# Reading an antibody interface with a UPF0102 protein

The surface this antibody Fv covers combines a helical stretch, bearing an exposed tryptophan and several charged side chains, with neighbouring strands and the C-terminal tail. It belongs to the UPF0102 protein CGSHiGG_01960 of Haemophilus influenzae.

Target sequence: MFSLKRQQGASFEHQARLFLESKGLTFIAANQNFKCGELDLIMNDKETIVFVEVRQRSHSAYGSAIESVDWRKQQKWLDAANLWLAKQNMSLEDANCRFDLIAFGKTPQDIQWIPNFLD

Starting design: VH: EVQLVESGGGLVQPGGSLRLSCAASGFTYSTRIMHWVRQAPGKGLEWVGAINMRTGITNYADSVKGRFTISADTSKNTAYLQMNSLRAEDTAVYYCARPVSRRYIHVFGYWGQGTLVTVSS VL: DIQMTQSPSSLSASVGDRVTITCRASQVISSYLAWYQQKPGKAPKLLIYAASTLQSGVPSRFSGSGSGTDFTLTISSLQPEDFATYYCQQWFDFPLTFGQGTKVEIK

Every structure and every shift in binding here comes from computation, and none is checked by experiment. Binder residues are marked HC (heavy chain) or LC (light chain), while unmarked residues are the target's. Numbering runs sequentially along each chain and follows no antibody scheme. Each mutant is compared with the parent sequence, the best design up to that point.

## Glutamate in place of LC Phe92

Problem: LC Phe92, in CDR-L3, has no lasting contact with the target. What does glutamate do here?

Solution: Computed binding goes up sharply, and this mutant becomes the parent sequence. LC Glu92 forms salt bridges with Arg72 and Lys76, and its backbone hydrogen-bonds to Arg72. Although HC Arg54 loses touch with Asn116, pairing an acid with this basic patch probably more than compensates.

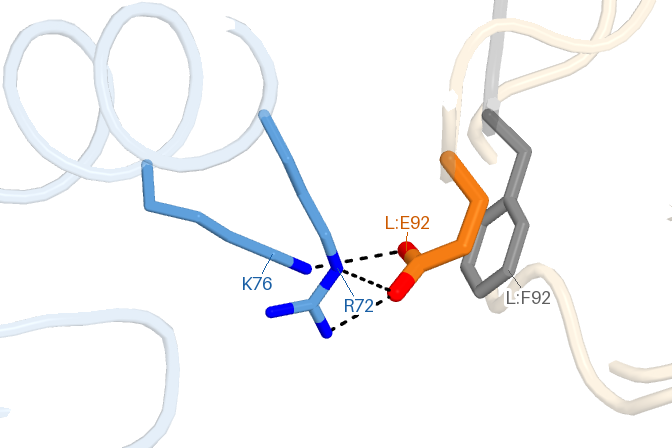
Glutamate in place of LC Phe92 beside Arg72 and Lys76, with the old side chain gray, the new one orange and target residues blue. In every panel, a dashed line is a polar contact in that particular model; only those that persist from model to model count as bonds in the text.

## Arginine in place of HC Ile57, valine in place of HC Ile105

Problem: HC Ile57 in CDR-H2 rests against Ile66, Trp71 and Phe117. HC Ile105 in CDR-H3 lies on Gln74 and Leu78, with a backbone hydrogen bond to Gln75. How do arginine and valine compare?

Solution: Predicted affinity decreases, so the parent sequence stays. HC Arg57 gains a salt bridge with Glu67 but leaves Ile66. HC Val105 keeps its packing without the backbone bond, and LC Glu92 loses its bridge to Arg72. These losses may outweigh the new charge pair, though neither substitution can be blamed individually.

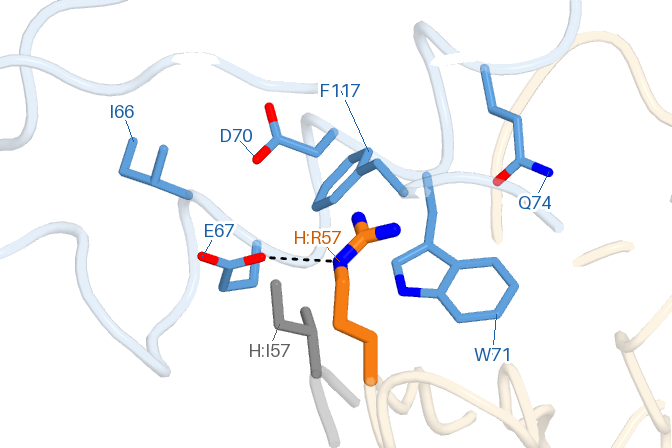
Arginine in place of HC Ile57, with Ile66, Glu67, Trp71 and Phe117.

## Glutamine in place of HC Arg103

Problem: HC Arg103 in CDR-H3 forms a salt bridge with Asp79, leans on Asn82 and Leu92, and bonds to Gln75 through its backbone. What happens with neutral glutamine?

Solution: Computed binding holds about level, and the substitution is not kept. HC Gln103 preserves the packing and backbone bond while hydrogen-bonding to Asp79 and Asn82. A long polar side chain seems sufficient, charged or not.

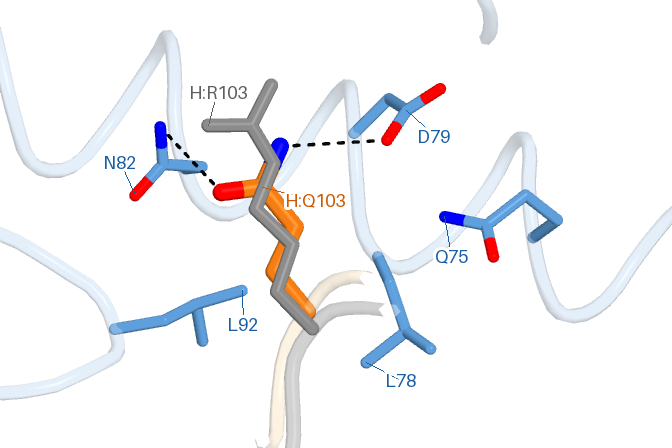
Glutamine in place of HC Arg103, near Gln75, Asp79, Asn82 and Leu92.

## Leucine in place of HC Tyr104

Problem: HC Tyr104 in CDR-H3 only grazes Gln75. Does changing it to leucine matter?

Solution: The substitution is predicted to impair binding and is dropped. Leucine makes the same glancing contact, so the contacts do not explain the result. Tyrosine may help support the loop's shape.

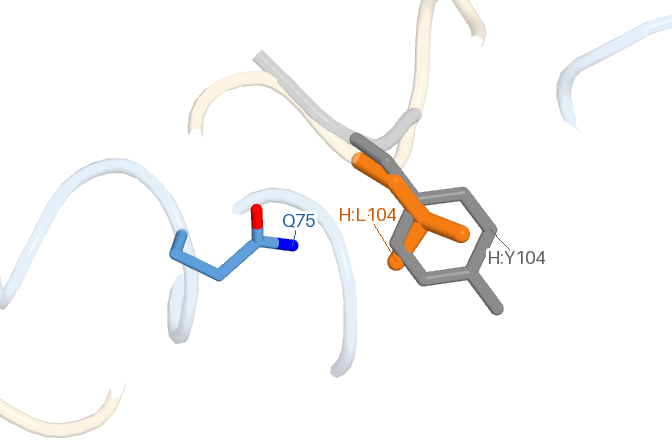
Leucine in place of HC Tyr104, beside Gln75.

## Tryptophan in place of HC Tyr104, arginine in place of LC Tyr32

Problem: HC Tyr104 sits at the edge of Gln75, while LC Tyr32 in CDR-L1 lies against Lys76 and hydrogen-bonds to it and Asp79. What follows from tryptophan and arginine, respectively?

Solution: The modelled interaction gets weaker, and neither is kept. HC Trp104 still hardly reaches Gln75. LC Arg32 pairs with Asp79 but abandons Lys76, and LC Glu92 loses its salt bridges as LC Asp93 takes over Arg72. Added positive charge may disturb the basic patch, although the tryptophan could also contribute.

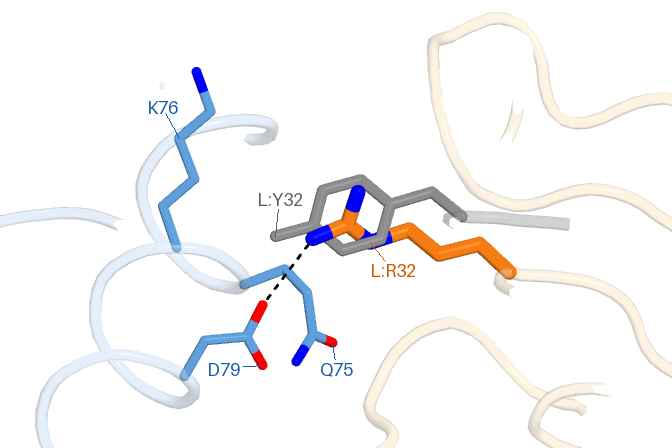
Arginine in place of LC Tyr32, with Gln75, Lys76 and Asp79.

## Leucine in place of LC Phe94

Problem: LC Phe94 in CDR-L3 packs against Trp71 and Arg72. How does leucine fare, equally hydrophobic but without a ring?

Solution: Predicted affinity decreases steeply, and phenylalanine stays. Leucine reaches only Trp71. The Arg72 salt bridge passes from LC Glu92 to LC Asp93, and HC Arg102 loses a hydrogen bond to the Leu92 backbone. The broad ring probably helps position Arg72 while covering Trp71.

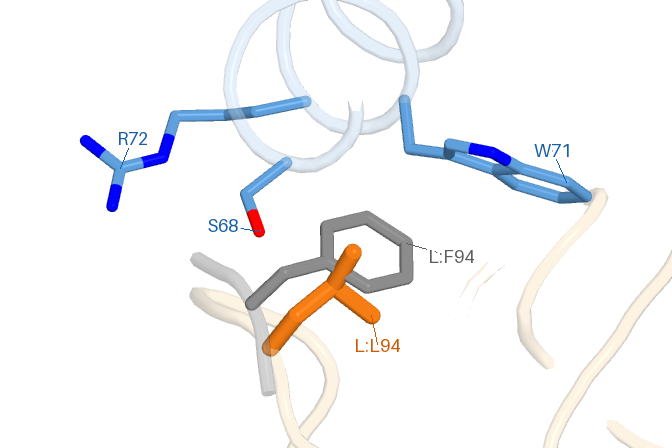
Leucine in place of LC Phe94, near Ser68, Trp71 and Arg72.

## Tyrosine in place of HC Thr58, lysine in place of HC Tyr104

Problem: HC Thr58 in CDR-H2 brushes Trp71, and HC Tyr104 brushes Gln75. What do tyrosine and lysine do at these peripheral positions?

Solution: The pair is predicted to destabilize the complex severely and is discarded. The mutant cannot be placed reliably on the target, so its contacts and the cause remain uncertain. Every mutant lacking HC Tyr104 so far fares worse, but only leucine is tested alone.

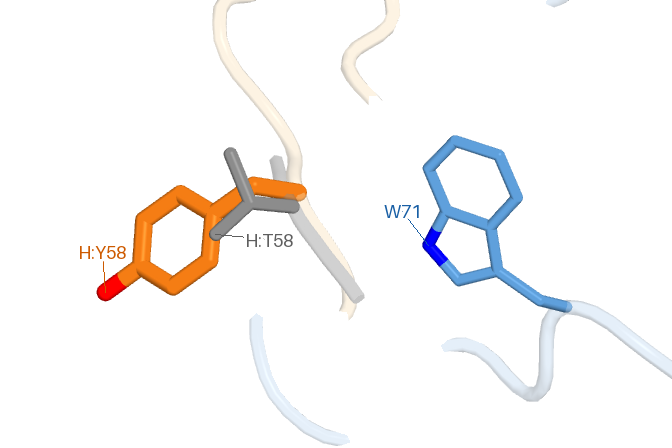
Tyrosine in place of HC Thr58, with Trp71.

## Tryptophan in place of HC Asn59, lysine in place of HC Arg102

Problem: HC Asn59 in CDR-H2 touches Trp71. HC Arg102 in CDR-H3 hydrogen-bonds to the backbones of Leu92 and Cys97 and forms a salt bridge with Asp119. What comes of tryptophan and lysine here?

Solution: Computed binding goes down a long way, leaving the parent sequence unchanged. HC Lys102 makes only faint contacts, suggesting that charge cannot replace arginine's branched hydrogen-bond donors. HC Trp59 meets Trp71, but HC Ile33 and HC Ile57 lose it, perhaps through crowding. Either substitution could be responsible.

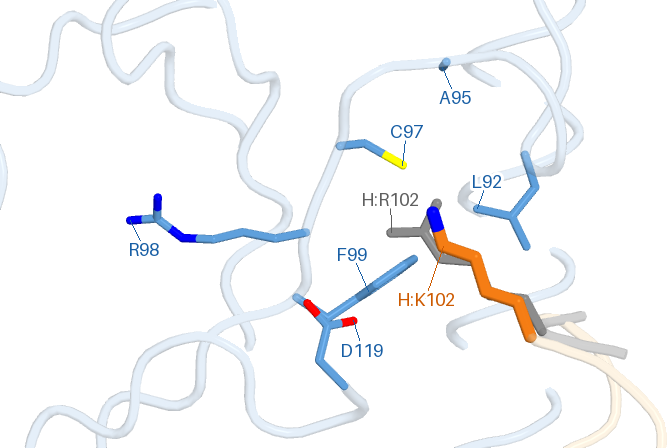
Lysine in place of HC Arg102, with Leu92, Cys97 and Asp119.

## Glutamate in place of HC Arg54

Problem: HC Arg54 in CDR-H2 hydrogen-bonds to the Pro115 backbone. What does reversing its charge do?

Solution: The modelled interaction gets weaker, so arginine remains. HC Glu54 finds no stable partner, probably because a carboxylate cannot donate a hydrogen bond to a backbone carbonyl.

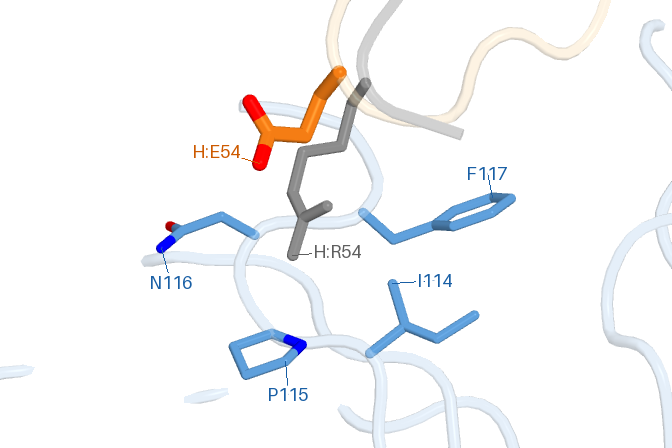
Glutamate in place of HC Arg54, beside Ile114, Pro115, Asn116 and Phe117.

## Serine in place of HC Thr31, proline in place of HC Arg32

Problem: In CDR-H1, HC Thr31 skims Leu118, while HC Arg32 lies against Asp119 and hydrogen-bonds to its backbone. How do serine and proline change matters?

Solution: Predicted affinity increases, and both enter the parent sequence. HC Ser31 remains marginal, while HC Pro32 gives up the hydrogen bond and nestles against Leu118 and Asp119. Nearby, HC Asn52 gains packing with Trp71, HC Arg54 with Phe117, and HC Ile57 with Glu67. Proline may stiffen the loop into a closer fit, but its effect cannot be separated from serine's.

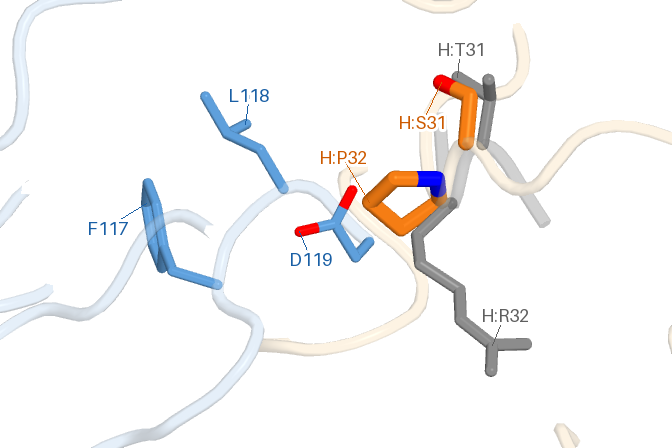
Serine in place of HC Thr31 and proline in place of HC Arg32, near Phe117, Leu118 and Asp119.

## Arginine in place of HC Ser30

Problem: HC Ser30 in CDR-H1 touches Asp119. What does arginine do beside this acidic residue?

Solution: Predicted affinity is essentially unchanged, and serine stays. HC Arg30 contacts Asp119 without forming a salt bridge. Being near an opposite charge is apparently not enough.

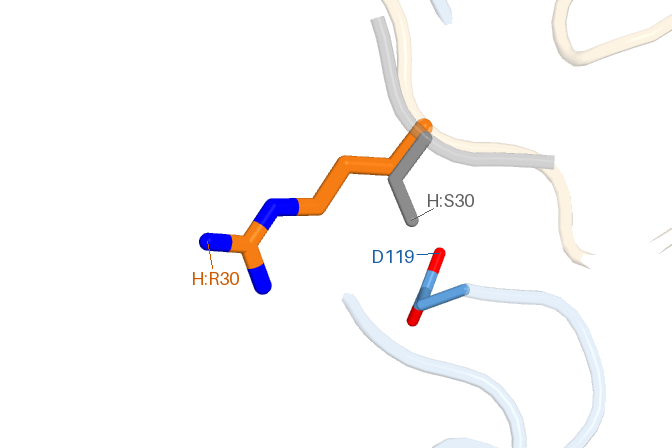
Arginine in place of HC Ser30, beside Asp119.

## Isoleucine in place of HC Thr55

Problem: HC Thr55 in CDR-H2 rests on Phe117. What is the effect of isoleucine, also branched but larger and nonpolar?

Solution: It is predicted to stabilize the complex and joins the parent sequence. HC Ile55 reaches Ile66, Val69 and Ile114 as well as Phe117, probably filling a hydrophobic hollow that threonine only borders. HC Asn52 also gains a hydrogen bond to Gln74 and HC Ile105 packs against Gln75, while HC Ile57 leaves Glu67.

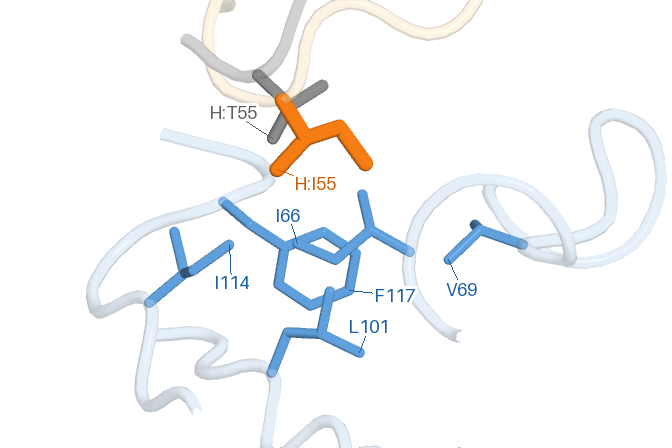
Isoleucine in place of HC Thr55, among Ile66, Val69, Leu101, Ile114 and Phe117.

## Serine in place of HC Met34, glutamine in place of HC Arg103

Problem: HC Met34 in CDR-H1 makes no consistent target contact, and HC Arg103 still engages Gln75, Asp79, Asn82 and Leu92. How do serine and glutamine perform together?

Solution: The modelled interaction stays about as strong, and neither is adopted. HC Ser34 also stays clear of the target, while HC Gln103 again hydrogen-bonds to Asp79 and Asn82. This agrees with the earlier glutamine mutant and suggests both substitutions are tolerated.

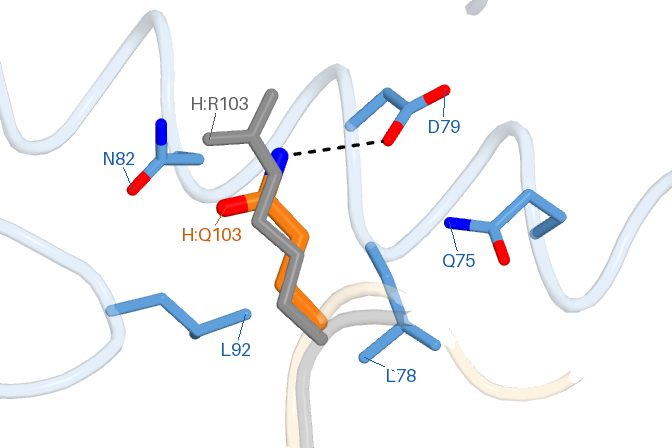
Glutamine in place of HC Arg103, with Gln75, Leu78, Asp79, Asn82 and Leu92.

## Threonine in place of HC Ile55, arginine in place of HC Ile105

Problem: HC Ile55 contacts Ile66, Val69, Ile114 and Phe117, and HC Ile105 lies along Gln74, Gln75 and Leu78. What results from restoring threonine and introducing arginine?

Solution: The pair is predicted to impair binding greatly, and the parent sequence stands. HC Thr55 scarcely meets Phe117. HC Arg105 hydrogen-bonds to Gln74 and the Leu118 backbone, but HC Asn52 loses its contacts with Trp71, Gln74 and Phe117. The earlier threonine comparison suggests the reversal explains part of the loss, and arginine may add to it by displacing HC Asn52.

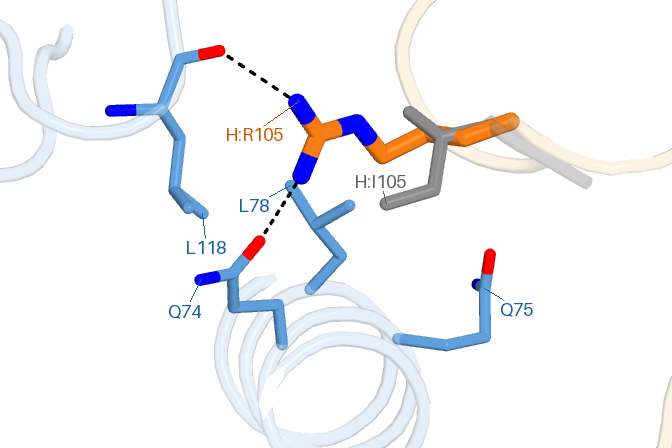
Arginine in place of HC Ile105, with Gln74, Gln75, Leu78 and Leu118.

## The resulting design

The best design carries LC Glu92, HC Ser31, HC Pro32 and HC Ile55. Its predicted binding is far stronger than that of the starting design, and its interface is modelled with confidence.

Final design: VH: EVQLVESGGGLVQPGGSLRLSCAASGFTYSSPIMHWVRQAPGKGLEWVGAINMRIGITNYADSVKGRFTISADTSKNTAYLQMNSLRAEDTAVYYCARPVSRRYIHVFGYWGQGTLVTVSS VL: DIQMTQSPSSLSASVGDRVTITCRASQVISSYLAWYQQKPGKAPKLLIYAASTLQSGVPSRFSGSGSGTDFTLTISSLQPEDFATYYCQQWEDFPLTFGQGTKVEIK

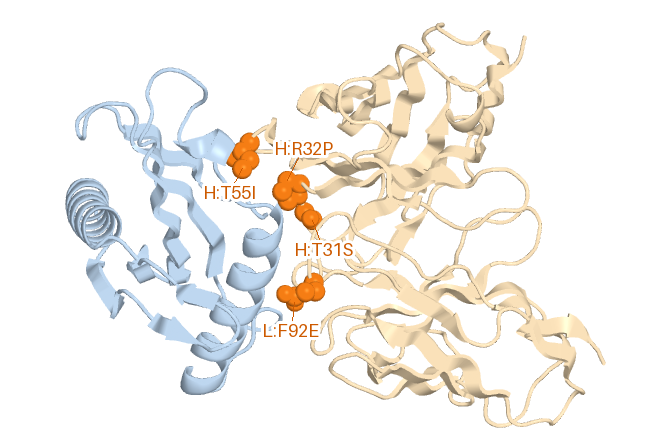
The whole final complex, with the target pale blue, the binder pale orange and side chains that differ from the start as orange spheres.

## What this target wants

The predictions favor an acid at LC 92 facing Arg72 and Lys76, and an aromatic ring at LC 94 against Trp71 and Arg72. They favor a branched hydrophobic side chain at HC 55, among Ile66, Val69, Ile114 and Phe117. Along the tail, they prefer HC Ser31 and HC Pro32 as a pair, and a hydrogen-bond donor such as arginine at HC 54. HC 103 can be arginine or glutamine, while HC Tyr104 is worth keeping despite its slight contact.

Evidence from paired substitutions, which is less certain, supports retaining HC Arg102 for its backbone bonds and Asp119 salt bridge, isoleucine at HC 57 and HC 105, and LC Tyr32. The predictions argue against an acid at HC 54, leucine at LC 94, and possibly extra bulk around Trp71. They also discourage adding arginine merely to meet an acid, since no such mutant here improves computed binding.